Scientist: The target is a DUF4142 domain-containing protein from Lysobacter.

Target sequence: MSHTIALSAARRRASAPFAALRAVALTLLMLFAHGASADPAAADQRLAITKQNFTALKQSYTIAKMQLQMGQPTPAGVSFTLAKAQAQQMVANLVTLRNDNQHTLDNGLYLNGAAQQQAVNYTDVAKSLAQQLQTRLMILSIQPTSQLDLVLADQSLTQLTLKMTQLEQAMIAAQQ

Starting binder: DEEIERRLFRILKILEALLEYVDEQAPKSGDPDLVDAGSNILIRMIQVVMMLVYVVEQARRRRERQ

A model of the two together, with the target as the first chain:
């Protein structure tokens, strides 16, 4: 139990070997020969992926809080790291989703342009809330017992839950 | 066991750095395949964390039995 917490704080931005990181990044980038899809079907698929990120985020967050209640802050820090990674991926997916929703709006692909405008707006708000949550989860990964950041994360999580529901409803309404 | 734990933490930090890079570049490119590659990195992070939790828990149980 003793010293693992202090080590995790020192490892952020540590000078990991660039060769291994670059090789993996280049391999992943070589897998991308496919252009971005702007179809409404692409936005629906992106929303589904984003919702999967959010579900996994909530699960990791719940596990972290249970570990704190059991007096296990070091494992909680690791669980917060996973939740942060899910939030970070969620932000990236919301940026992509926002672009897909904006493209649909700009080209008038749906009859209900007002609902589509709401979908764009709700995507932007959801992204901002996910970024706020990501920031709190980063701090919690280092300081798992911070009560302030736990309260702020809970608030962001509640607001993000509502906004994701509103976003999905707006996307459904737009497709009438 | 402490050596395995240290190696797993190092792997986790490498994957975290890689995910940060991929997720930072994805919005700039507008390429959803780059975001999807981030999902694969995240799966690997989850697997590493599961191994880390197992190793740490086994080391703790062994210490408590002594």
């Amino acid at each position: 139990m003793s010293h693992t917490i202090a080590l995790s704080a020192a490892r952020r931005r540590a000078s990991a070997p660039f060769a291994a990181l670059r090789a993996v990044a280049l391999t992943l980038l070589m897998l991308f020969a496919h252009g971005a899809s702007a179809d409404p079907a692409a936005a629906d698929q992106r929303l589904a992926i984003t919702k999967q990120n959010f579900t996994a985020l909530k699960q990791s967050y719940t596990i972290a809080k249970m570990q704190l209640q059991m007096g296990q802050p070091t494992p909680a820090g690791v669980s917060f790291t996973l939740a942060k990674a899910q939030a970070q991926q969620m932000v990236a997916n919301l940026v992509t989703l926002r672009n897909d929703n904006q493209h649909t709006l700009d080209n008038g692909l749906y009859l209900n342009g007002a609902a589509q405008q709401q979908a764009v707006n709700y995507t932007d708000v959801a992204k901002s809330l996910a970024q706020q949550l990501q920031t709190r989860l980063m701090i919690l990964s280092i300081q798992p017992t911070s009560q302030l950041d736990l309260v702020l994360a809970d608030q962001s999580l509640t607001q993000l839950t509502l906004k994701m529901t509103q976003l999905e409803q707006a996307m459904i309404a737009a497709q009438q | 066991d402490e050596e395995i734990e240290r190696r797993l933490f190092r792997i986790l930090k490498i994957l975290e750095a890689l995910l940060e890079y991929v997720d930072e570049q994805a919005p700039k490119s507008g390429d959803p395949d780059l975001v999807d590659a981030g999902s694969n990195i995240l799966i690997r992070m989850i697997q590493v964390v599961m191994m880390l939790v197992y190793v740490v828990e086994q080391a703790r149980r062994r210490r408590e039995r002594q």

Colleague: All structures and outcomes here are computed from models of the interface, not measured.

Scientist: What does A37T do? This alanine, on the binder's second helix, has no consistent target contact.

Colleague: It gives a predicted loss, so alanine stays. The variant can't be placed reliably on the target. Threonine's branched side chain suits helices less well, which may be why.

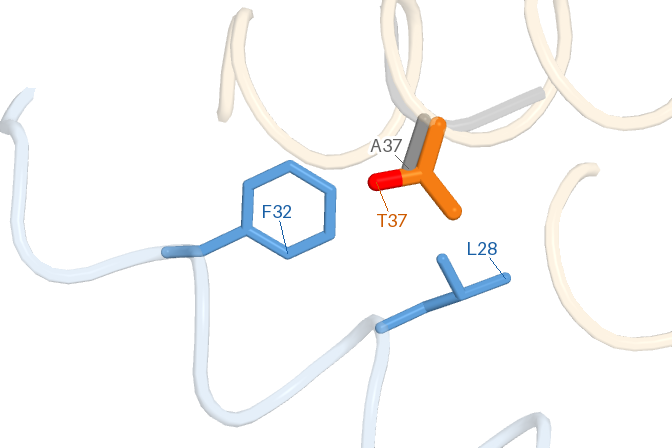
A37T is overlaid on the earlier pose, with the old side chain gray, the new one orange, and target L28 and F32 blue. In every panel, a dashed line is a polar contact in that particular model; only those that persist from model to model count as bonds in the text.

Scientist: On the first helix, E20 just grazes target Q88. What about E20D?

Colleague: That's a predicted gain, and it becomes the working design. The binder shifts, and D20 forms a salt bridge with target K84 and a hydrogen bond to Q88. The shorter side chain seems to position the same negative charge better.

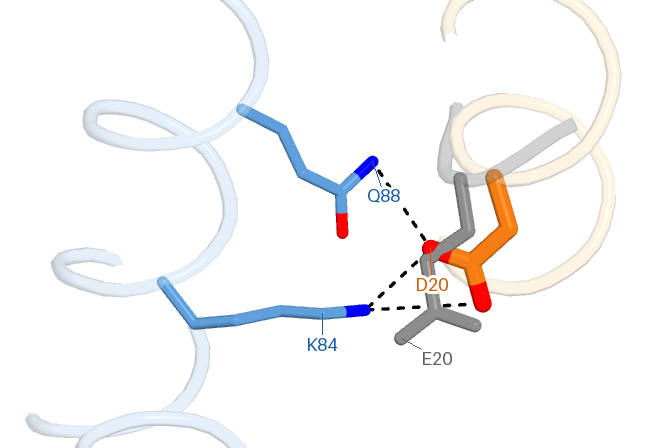
E20D is shown in the new pose with target K84 and Q88.

Scientist: And L52I, where the second helix brushes target F18?

Colleague: The prediction is essentially unchanged, so leucine stays. Isoleucine brushes F18 too, and such a marginal contact probably can't distinguish these similar hydrophobic residues.

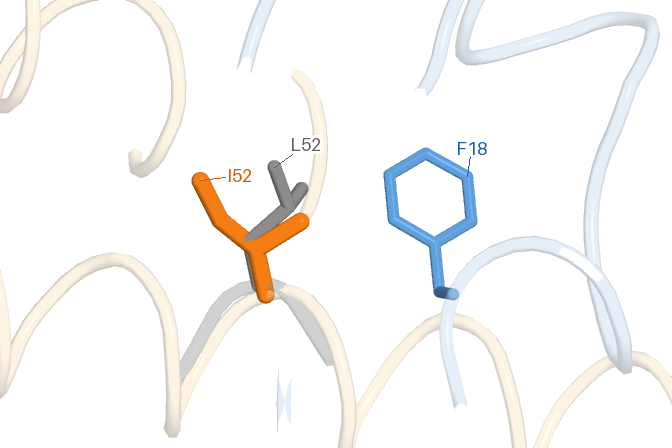
L52I appears beside target F18.

Scientist: A26, on the first helix, makes no regular contact with the target. How does A26F fare?

Colleague: A large loss is predicted, and the substitution is dropped. No dependable binding arrangement emerges. The ring may not fit where a methyl group did, though there are no contacts to confirm that.

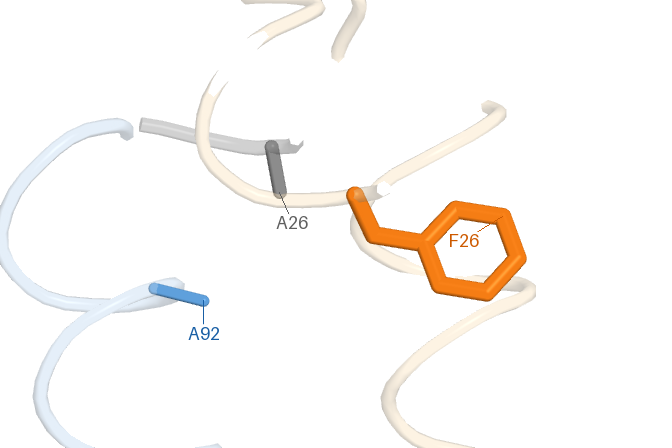
A26F is overlaid on the earlier pose near target A92.

Scientist: I46, on the second helix, rests against target A25, L28, L29 and F32. What happens with I46Q?

Colleague: It brings a large predicted gain and joins the working design. The binder repositions, with Q46 against target L82. Binder V53 now meets target P75 and V78, and binder V35 gains a backbone hydrogen bond to target Q89. Meanwhile, binder L19 loses its packing on Q89, D23 its hydrogen bond to Q89, and D20 its salt bridge. Isoleucine may have favored a competing arrangement against the hydrophobic stretch near the target's N-terminus.

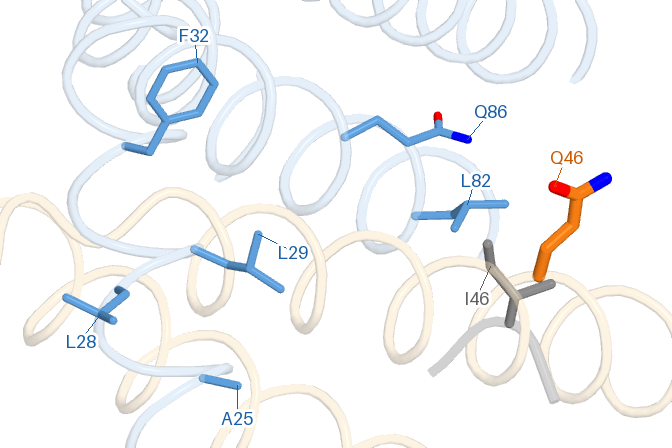
I46Q is shown with target A25, L28, L29, F32, L82 and Q86.

Scientist: Farther along that helix, V56 lies against target T74 and P75. What does V56I give?

Colleague: A predicted gain, which is carried forward. Isoleucine touches the same partners, so its extra carbon presumably fills the space more snugly.

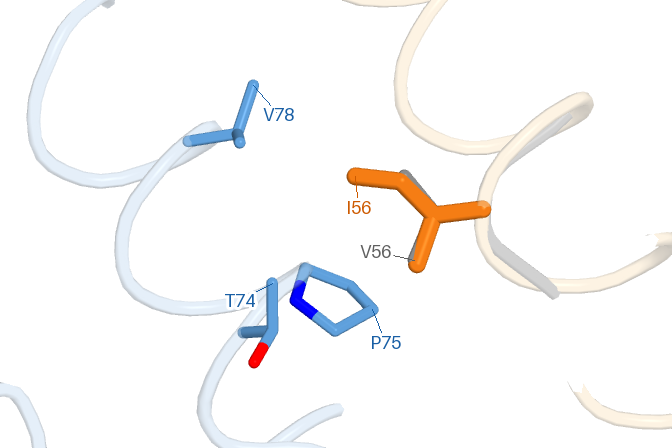
V56I appears with target T74, P75 and V78.

Scientist: L42, also on the second helix, sits against target A85, Q86 and Q89. What about L42G?

Colleague: The predicted loss is large, and no reliable placement remains. Glycine removes the packing side chain and makes a helix more flexible, and either could contribute.

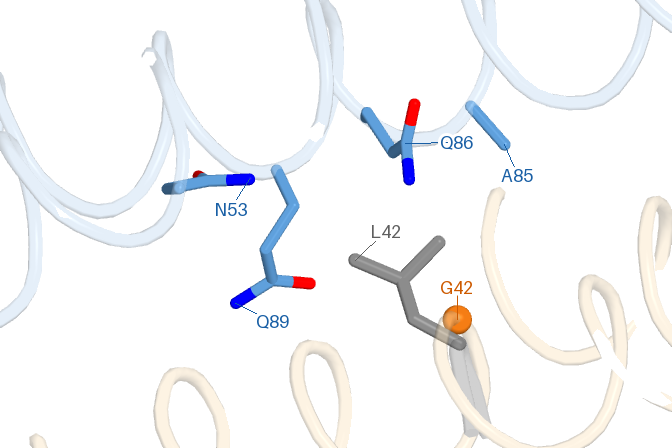
L42G is overlaid on the earlier pose with target N53, A85, Q86 and Q89.

Scientist: And L42E, replacing that same leucine against A85, Q86 and Q89?

Colleague: Again a large predicted loss, so leucine stays. The binding arrangement is uncertain here too. Glutamate has bulk and suits helices, so the two rounds together suggest that this spot needs hydrophobic packing.

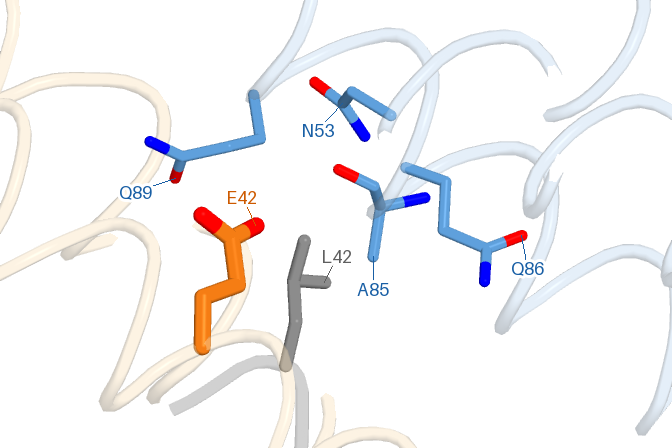
L42E is overlaid on the earlier pose with target N53, A85, Q86 and Q89.

Scientist: Binder Q46 currently touches target L82. What does Q46A do?

Colleague: It comes out about level, and the working design keeps glutamine. Alanine still reaches L82. Binder E16 picks up target T81, while binder L19 loses its backbone hydrogen bond to target Q88 and binder D23 its packing on Q89. The earlier gain here therefore probably owes more to removing isoleucine than to adding an amide.

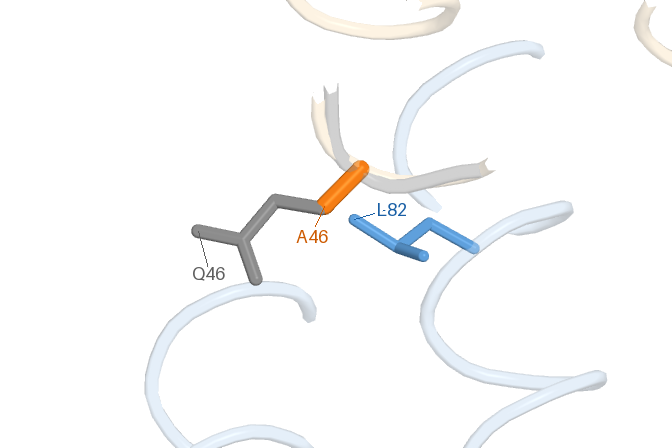
Q46A is shown in the new pose beside target L82.

Scientist: R44, on the second helix, has no lasting partner on the target. How does R44Y turn out?

Colleague: As a large predicted loss, so it isn't kept. Tyrosine finds no steady partner either, but the binder shifts. It gives up L19's backbone hydrogen bond to target Q88, D23's packing on target Q89 and V53's on target P75. The effect looks indirect, and the contacts don't explain the shift.

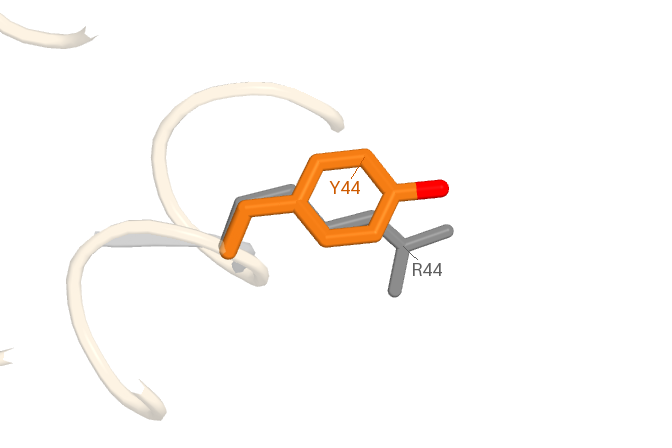
R44Y is shown in the new pose, with no target residue close enough to draw.

Scientist: What about R44H, at that same unpartnered arginine?

Colleague: That also produces a large predicted loss, and arginine remains. The variant has no trustworthy placement. Histidine and tyrosine both carry aromatic rings, so perhaps that shape fits poorly here.

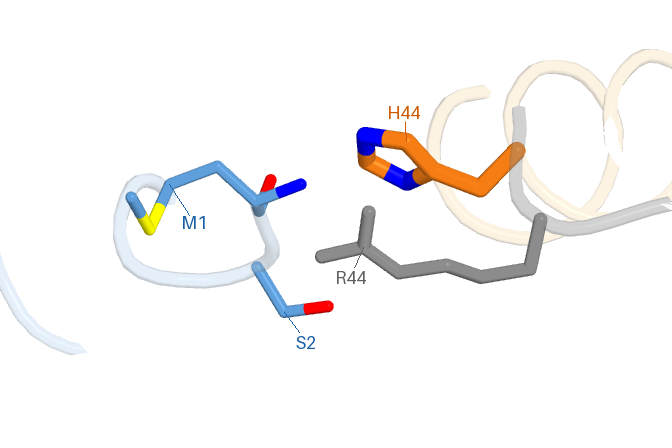
R44H is overlaid on the earlier pose with target M1 and S2.

Scientist: G38, on the second helix, lightly touches target Q89. What comes of G38A?

Colleague: A large predicted loss, so glycine stays. The binder no longer settles into a convincing position. Alanine normally favors helices, so the likelier problem is that even a methyl group obstructs the close approach to Q89.

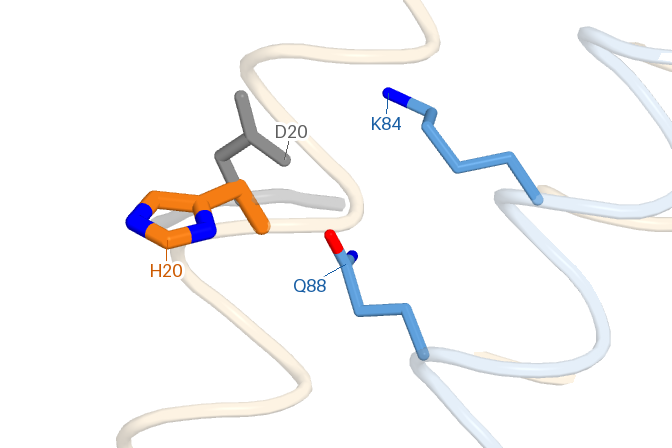
D20H is shown with target K84 and Q88.

Scientist: And R44A, at the arginine with no regular target contact?

Colleague: Little changes in the prediction, and arginine is retained. Alanine has no steady partner either. Binder S39 gains a hydrogen bond to target Q89, while L19's backbone bond to target Q88 and D23's packing on Q89 disappear. Arginine's charge seems dispensable, which points to the rings as the trouble in the other substitutions.

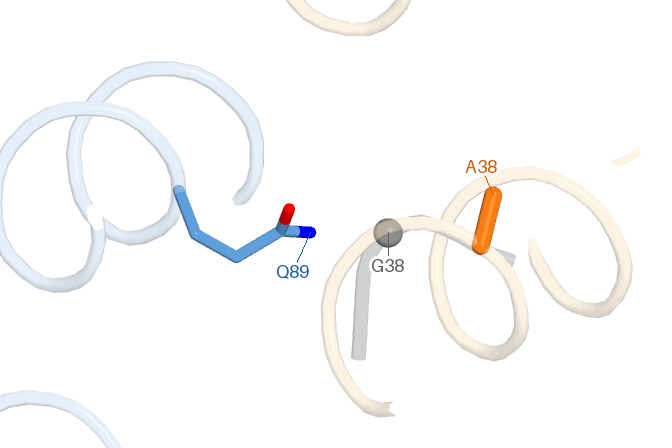
G38A is overlaid on the earlier pose beside target Q89.

Scientist: One round belongs just before G38A and R44A, on the same working design. What does D20H do, where the binder's aspartate hydrogen-bonds to target Q88?

Colleague: It gives a large predicted loss, so aspartate stays. Histidine only grazes Q88. Binder V35 loses its hold on target Q89, A92 and N93, although binder D23 and G38 gain backbone-mediated hydrogen bonds with Q89, and binder P27 meets A92. With glutamate also ranking below aspartate, this position seems to suit a short acid.

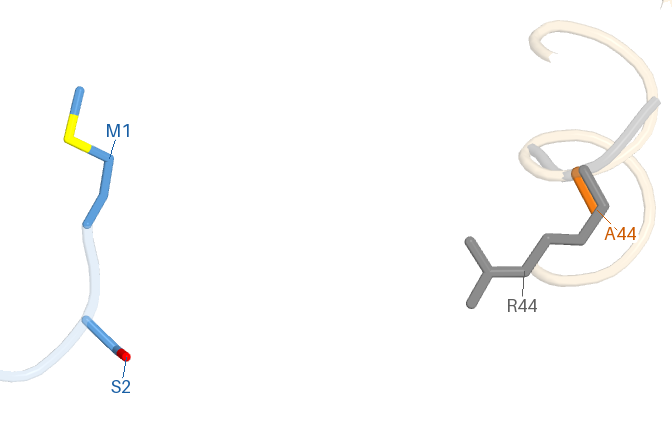
R44A appears with target M1 and S2.

Scientist: P27, on the first helix, leans on target V95. What does P27E do?

Colleague: The result is a predicted gain, and it enters the working design. E27 has no consistent target contact, but binder D20 regains its salt bridge with target K84. Target Q89 also gains a hydrogen bond from binder D23 and a backbone one with binder S39. Removing proline may relax the helix and align those groups better.

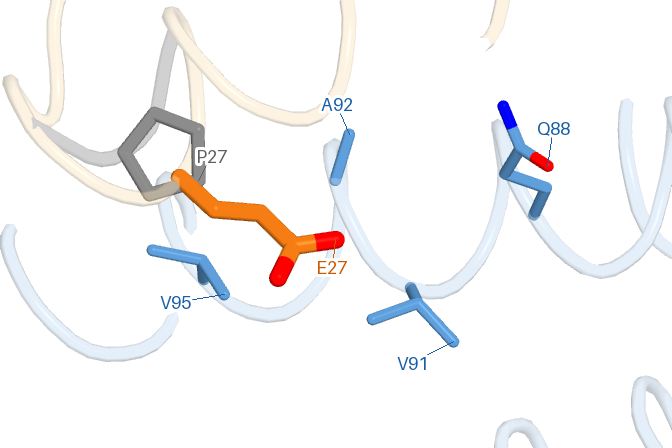
P27E is shown with target Q88, V91, A92 and V95.

Scientist: Which design ranks best overall?

Colleague: The one carrying E20D/P27E/I46Q/V56I, a large predicted gain over the start, with a confidently modelled interface.

Its sequence: DEEIERRLFRILKILEALLDYVDEQAEKSGDPDLVDAGSNILIRMQQVVMMLVYVIEQARRRRERQ

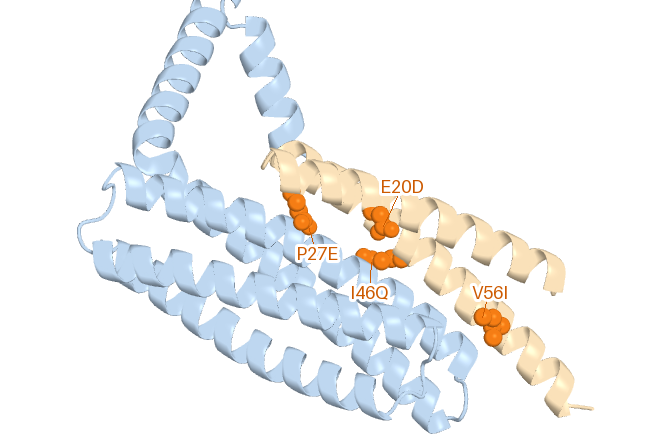
The final complex shows the target in pale blue and the binder in pale orange, with side chains changed from the start as orange spheres.

Scientist: So what does this target want from a binder?

Colleague: The predictions favor two helices covering the target's surface from about T74 to N93. On the binder's first helix, acids do much of the work: E16 and D20 pair with target K84, D20 and D23 hydrogen-bond to Q88, and D23 also reaches Q89. On the second, D36 pairs with target R46.

Hydrophobic packing supplies much of the rest. The predictions prefer leucine at binder position 42, against target A85, Q86 and Q89, and isoleucine at 56, against T74 and P75. Binder F9, V49, L52 and V53 gather around target V78, and binder L19 and M45 cover A85, though most of those positions are not varied here.

Elsewhere on the binder, they favor glycine at 38, alanine at 26 and 37, glutamate over proline at 27, and glutamine or alanine over isoleucine at 46. They argue against glycine or glutamate at 42, and against aromatic rings at 20, 26 and 44, even where the original residue makes no steady contact with the target.